Biochemist: The target is a ubiquinol-cytochrome C chaperone family protein from Ferrovibrio.

Target sequence: MPDSLDGRFDMIVLHTFLVMRRLRNIVGQGGDQLSQDLFDLLFADMDNNLREIGVGDLGVGKRVKKMAQAFYGRVEAYEAGLLATDDAILTDALTRNLYGTTQPALPNQLAMAAYMRFAGTQLAGQTDTKILAGNVVFPAAPA

Starting minibinder: PASFREHQERRIERIERKLREAEEAAKSSGSPSTRREVRTLILLLGVLAQVLRLLQDPNFPPLYEFFRPR

Structural biologist: All structures and effects on binding here are computed estimates, untested by experiment.

Biochemist: Is L45P+V47Y+E65M likely to reinforce the interaction, taking the starting binder as the reference?

Structural biologist: No, it likely undermines it severely. Binder L45, V47 and E65 originally meet target L41, V19 and M1, respectively, but the mutant cannot be placed reliably. Proline may disrupt helix 2, or tyrosine may crowd the interface; their effects cannot be separated.

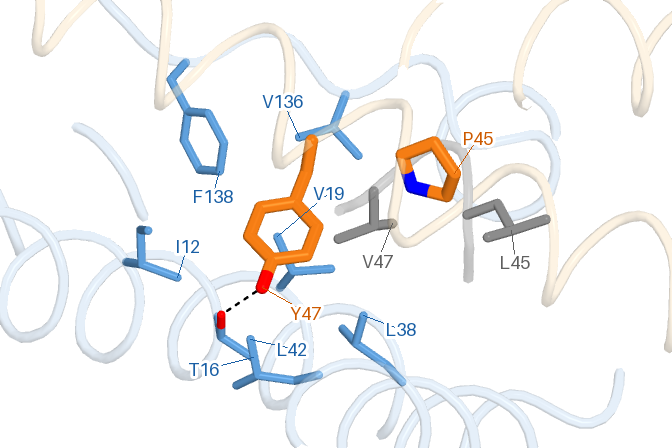
V47Y and L45P near target V19, L38 and L42, with old side chains gray, new ones orange and target residues blue. Each close-up shows one of several predicted models, with close polar atoms joined by dashes; the description keeps to bonds found in a majority of the models.

Biochemist: True or false: L55V binds less tightly than the reference.

Structural biologist: False; it is predicted to bind more tightly and becomes the reference. Valine in helix 2 keeps leucine's contacts with target R8, M11 and I12 and adds a backbone hydrogen bond to that arginine. Binder V47 also reaches target L38, so the shorter side chain may let the helix settle closer.

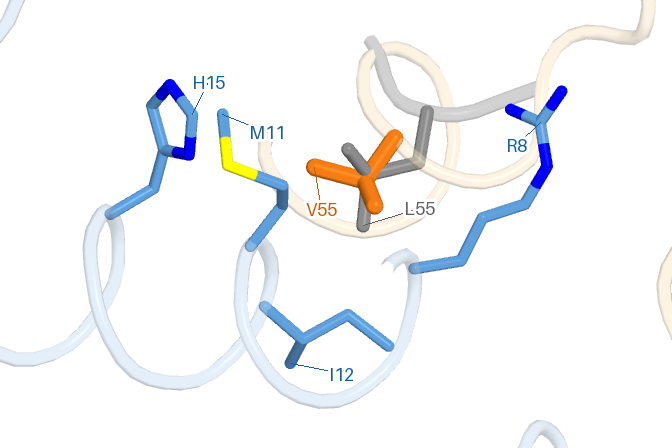
L55V beside target R8, M11, I12 and H15.

Biochemist: In the model, does F66Y tighten or loosen the complex?

Structural biologist: Neither appreciably, so the reference stays. This helix 3 residue trades target Y115 and P142 for N108, A111 and M112, apparently an even exchange.

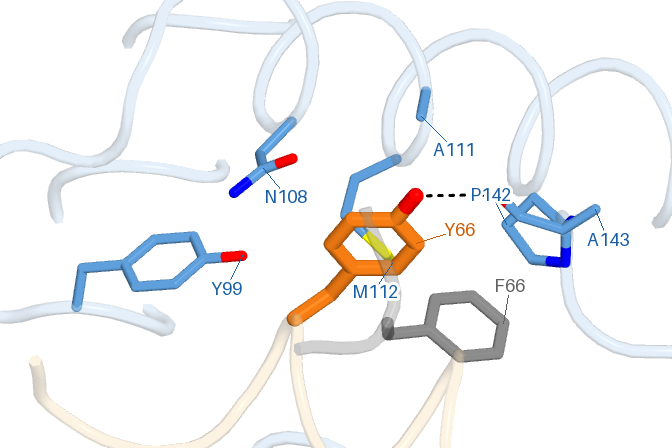
F66Y, overlaid on the new pose, near target N108, A111 and M112.

Biochemist: How would you tag F4L+L44W+P62K: better, worse or tie?

Structural biologist: Far worse, by prediction. Binder positions 4 and 62 lose faint contacts. In helix 2, tryptophan keeps leucine's contacts with target D37 and L38 and adds L23, L34 and L41, but binder L48 and L52 lose target L41 and I12. The bulky ring may prop the helix away, though it is not tested alone.

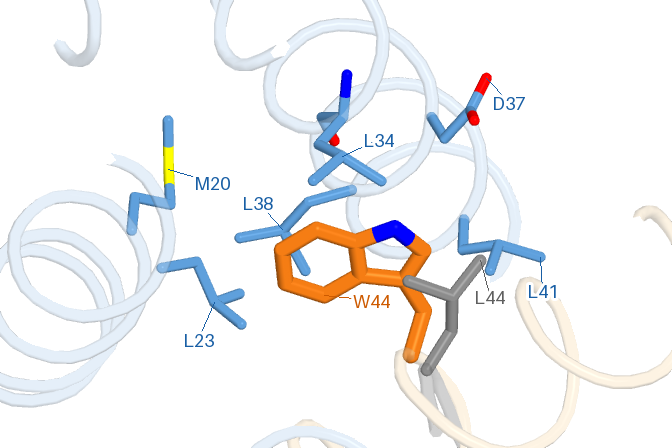
L44W among target L23, L34, D37, L38 and L41.

Biochemist: Is F4T+R11K+F60I likely to strengthen the interaction?

Structural biologist: No, it likely weakens it greatly. The binder shifts, and lysine in helix 1 fails to keep arginine's salt bridge to target D45, perhaps through shorter reach. At loop position 60, isoleucine keeps target A141 but loses R8 and M11. Either loss could matter.

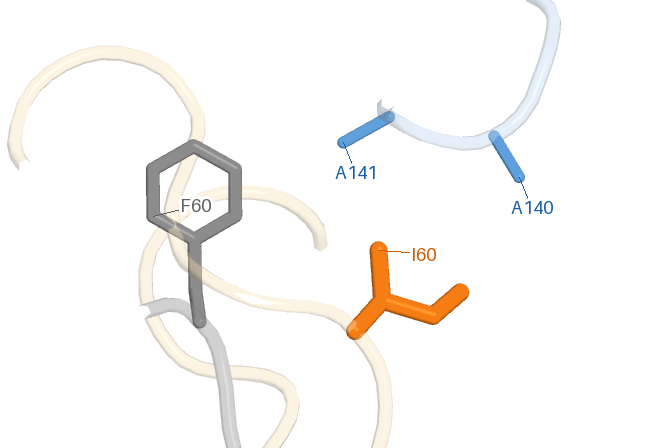
F60I, overlaid on the new pose, near target A140 and A141.

Biochemist: True or false: R68N weakens binding.

Structural biologist: False; computed binding is tighter, and this becomes the reference. Arginine in this loop has no steady partner, while asparagine grazes target G7, and binder F60 gains target Y115 and P142. The benefit may be indirect, since so light a touch explains little.

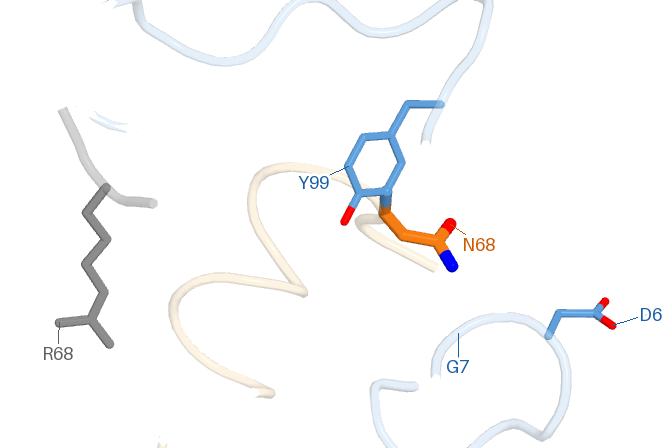
R68N, overlaid on the new pose, near target D6, G7 and Y99.

Biochemist: Does R5K+L43N+L52I tighten or loosen the modelled complex?

Structural biologist: It loosens it drastically, leaving no trustworthy placement. In the reference, binder R5 is free, L52 meets target I12, and L43 nestles against target L23, L34 and L132. Polar asparagine should suit those leucines poorly, but the other changes may contribute.

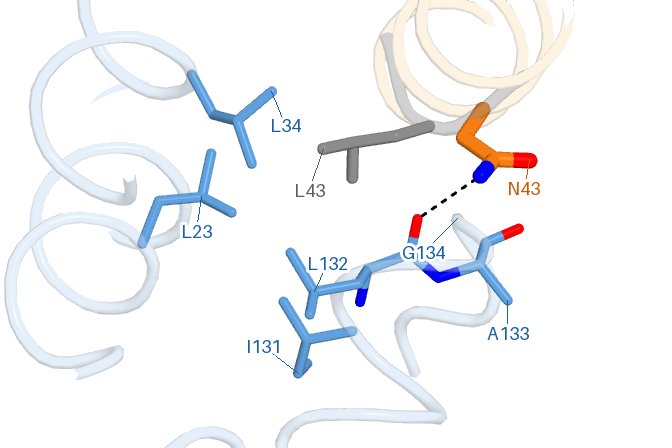
L43N near target L23, L34 and L132.

Biochemist: Better, worse or tie for V47H+F60L?

Structural biologist: Worse, in the model. Histidine keeps target L38 but exchanges V19 and G134 for H15, T16 and F138 as the binder shifts. Leucine keeps only target A141 from phenylalanine's broad patch. A polar ring may fit poorly at position 47, though the lost loop packing could also matter.

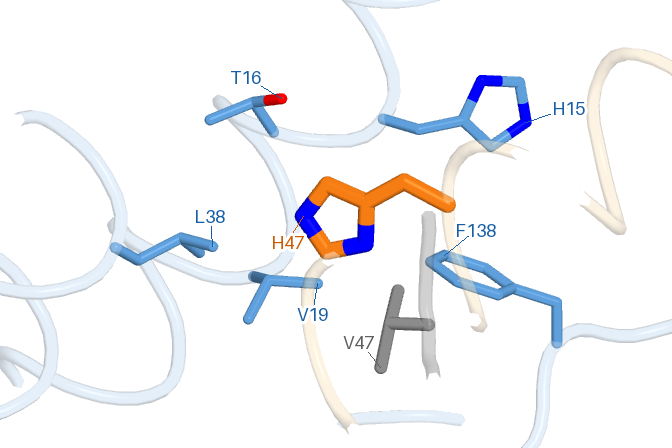
V47H, overlaid on the new pose, among target H15, T16, L38 and F138.

Biochemist: Is F60N+Y64D+F66R likely to reinforce the interaction?

Structural biologist: No, it likely stays about as is, and the reference stands. Binder N60 keeps only target A141, and D64 loses target G7. However, the pose shifts, binder R66 hydrogen-bonds to target Y99, and binder R14 and R36 form salt bridges with target D45 and D37. These gains may offset the losses.

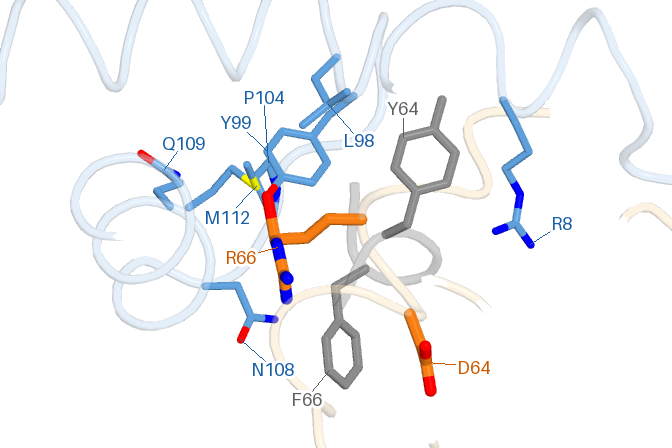
F66R and Y64D with target R8, Y99 and N108.

Biochemist: True or false: L43A+V47I+E65N binds less tightly.

Structural biologist: False; predicted binding is roughly equal, so nothing carries forward. In a shifted pose, alanine leaves the target's leucine cluster for A133, isoleucine keeps valine's partners, and asparagine brushes target D3. Binder L43 is thus replaceable here, perhaps because its neighbor L44 picks up target L34.

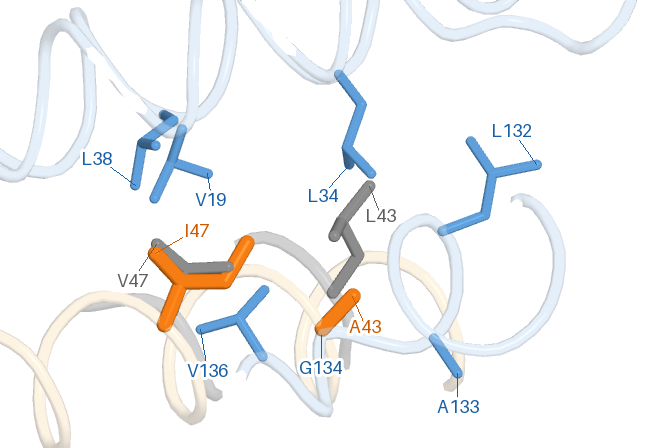
V47I and L43A near target V19, L38, A133 and G134.

Biochemist: In the model, does G46K+P61E tighten or loosen the complex?

Structural biologist: It tightens it, and both changes enter the reference. Where glycine in helix 2 only skims target G134, lysine rests against it and hydrogen-bonds to target N135. Glutamate in helix 3 has no steady partner, though binder L63 and F66 gain contacts while F60 sheds some. Either lysine's reach or this repacking could be responsible.

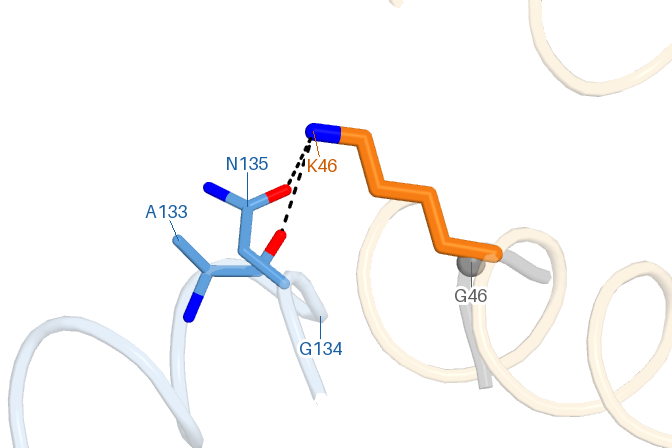
G46K beside target A133, G134 and N135.

Biochemist: Which tag does Y64D get: better, worse or tie?

Structural biologist: Worse, as computed. Tyrosine in helix 3 now lies against target R8 and M11. Aspartate forms a salt bridge with the arginine but loses the methionine, and binder F67 and P69 lose contacts too. Charge pairing apparently cannot replace the ring's packing. The earlier tie containing Y64D involves other changes and a reference whose tyrosine meets only target G7.

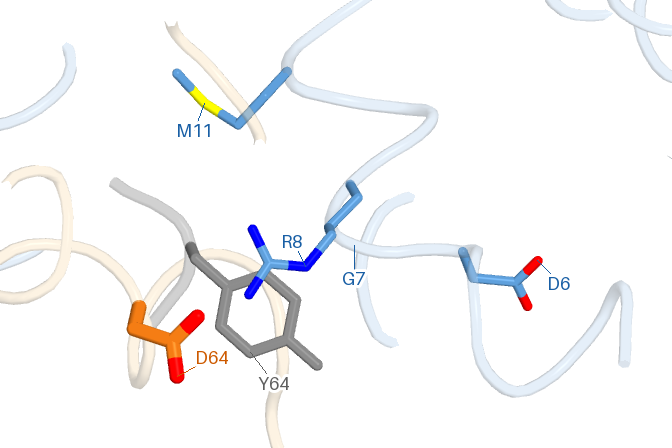
Y64D near target G7, R8 and M11.

Biochemist: Is L44K+V47N+F66V likely to strengthen the interaction?

Structural biologist: No, it likely undermines it badly. Lysine brings a charge beside target L38 and L41, asparagine loses target V19, and valine loses phenylalanine's contacts with target P104 and Q109. Polar groups on a greasy surface and thinner helix 3 packing are both plausible causes.

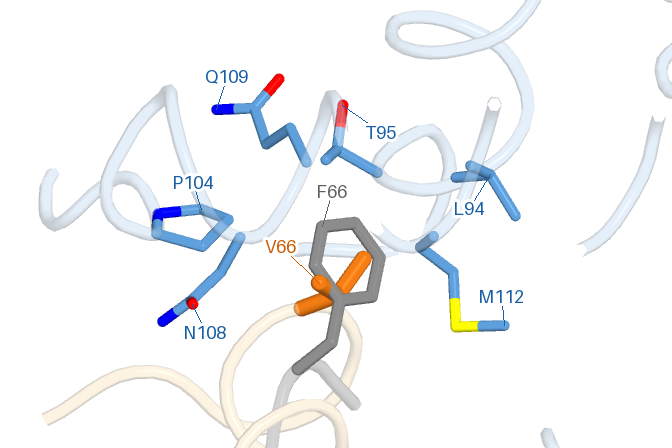
F66V, overlaid on the new pose, near target L94, P104, N108 and M112.

Biochemist: True or false: V47I+Y64D binds less tightly than the reference.

Structural biologist: True, by prediction. Isoleucine keeps target V19 and L38 and adds G134, while aspartate again pairs with target R8 and loses M11. Binder K46 also loses its hydrogen bond to target N135. Y64D is unfavorable alone, and isoleucine does not rescue it.

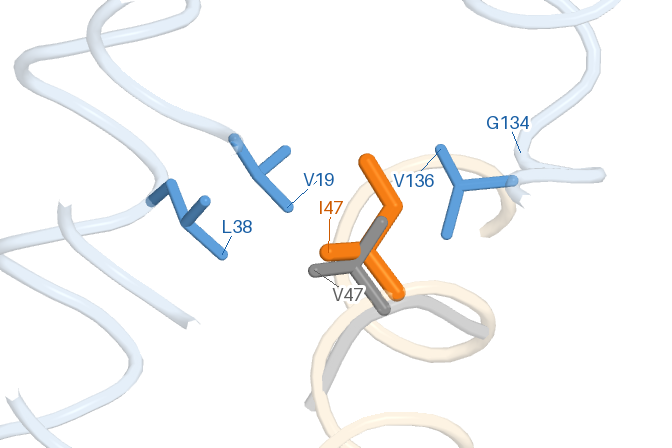
V47I beside target V19, L38 and G134.

Biochemist: Does L54Y+V55W+F67E tighten or loosen the modelled complex?

Structural biologist: It loosens it, and the binder sits differently. Position 54 leaves target H15 and F138 for a patch around Y115, and tryptophan keeps only target R8. Glutamate loses all of phenylalanine's contacts, including target L14, L94 and L98. Extra bulk in helix 2 and charge facing a hydrophobic patch may both contribute.

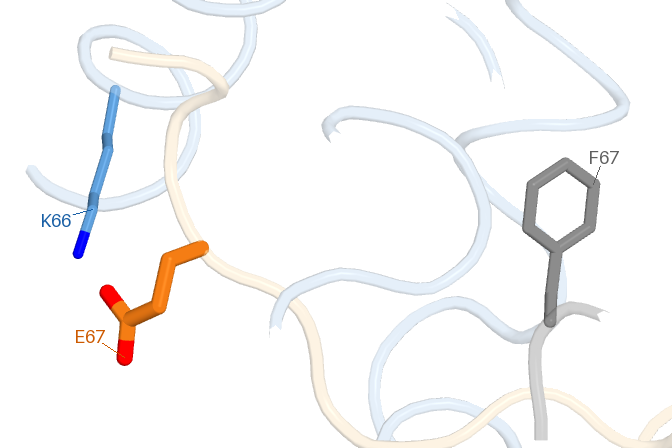
F67E, overlaid on the new pose, with target K66.

Biochemist: Better, worse or tie for F4Q+E13A+R70Q?

Structural biologist: Better, in the prediction, making it the reference. Position 4 in helix 1 moves from target R8 to D6, and the terminal glutamine lightly touches target T102. Position 13 has no steady contact either way, though alanine may stabilize the helix. The contacts do not clearly explain the gain.

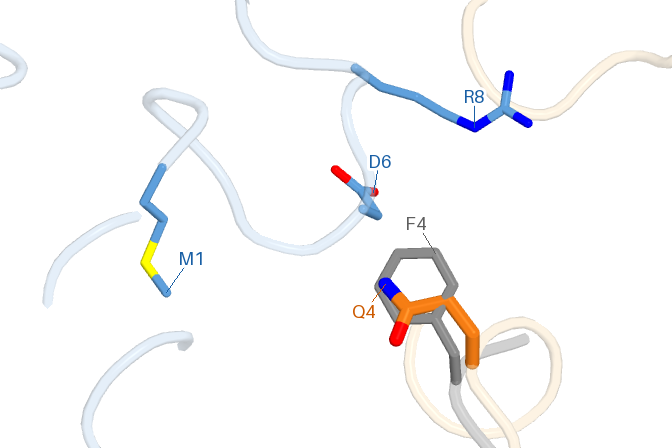
F4Q near target M1, D6 and R8.

Biochemist: Is R11L+F60M likely to reinforce the interaction?

Structural biologist: No, it likely undermines it. Leucine touches target D45 but cannot form arginine's salt bridge, and methionine loses target Y115. Binder K18 pairs with that aspartate instead, while binder K46 loses hydrogen bonds to target A133 and N135. The replacement bridge seems insufficient, but neither change is isolated.

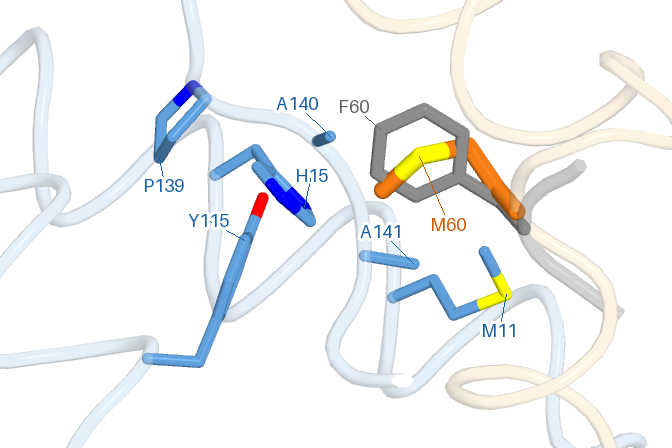
F60M near target Y115 and A141.

Biochemist: True or false: L48Q weakens binding.

Structural biologist: True, in the model. Leucine in helix 2 lies against target L41, L42 and D45. Glutamine hydrogen-bonds to target D45 and touches I12 but abandons the leucines. The pose shifts, and binder H7 and R11 lose their bonds to target N49 and D45. The new hydrogen bond apparently costs more than it returns.

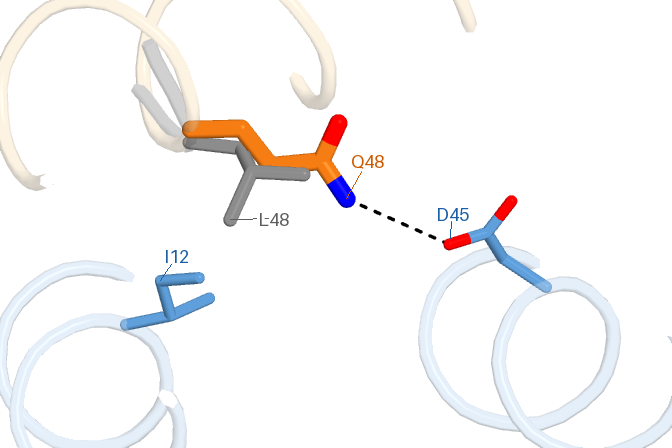
L48Q, overlaid on the new pose, with target I12 and D45.

Biochemist: Which design comes out best overall?

Structural biologist: The one carrying F4Q+E13A+G46K+L55V+P61E+R68N+R70Q. It is predicted to be far better than the start, with a confidently modelled interface.

Its sequence: PASQREHQERRIARIERKLREAEEAAKSSGSPSTRREVRTLILLLKVLAQVLRLVQDPNFEPLYEFFNPQ

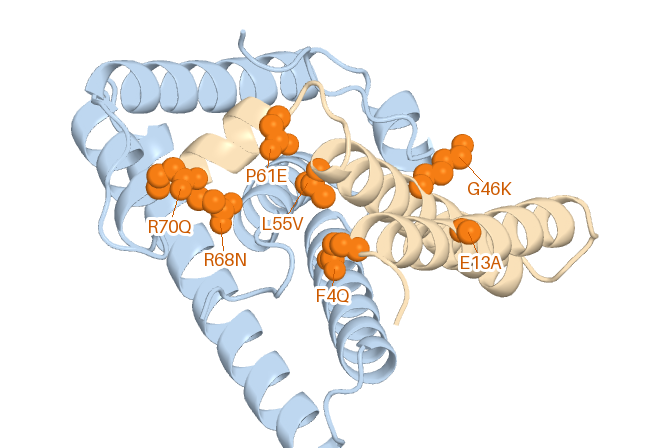
The final complex, with the target pale blue, the binder pale orange and side chains differing from the start as orange spheres.

Biochemist: What does this target want from a binder?

Structural biologist: The predictions favor moderately sized hydrophobic side chains along helix 2. Binder L44, V47 and L48 cover target V19, L38, L41 and L42, while binder V51, L54 and V55 cover target I12, H15 and F138. Valine beats leucine at 55, and leucine beats glutamine at 48. Mutants putting large rings, proline or polar groups on this face fare worse, although most carry several changes.

On helix 3, the models favor aromatic packing: binder Y64 against target R8 and M11, and binder F66 and F67 around target L94 and M112. Position 66 tolerates some substitutions, but acidic residues are best avoided at 64 and probably 67. Phenylalanine is the safer choice at loop position 60, and asparagine beats arginine at 68.

Polar side chains are favored around this core, with binder H7, R11 and R14 meeting target N49, D45 and E52, and binder K46 reaching target N135. The predictions favor keeping such bonds alongside the hydrophobic packing, and disfavor giving up that packing for a lone hydrogen bond or salt bridge.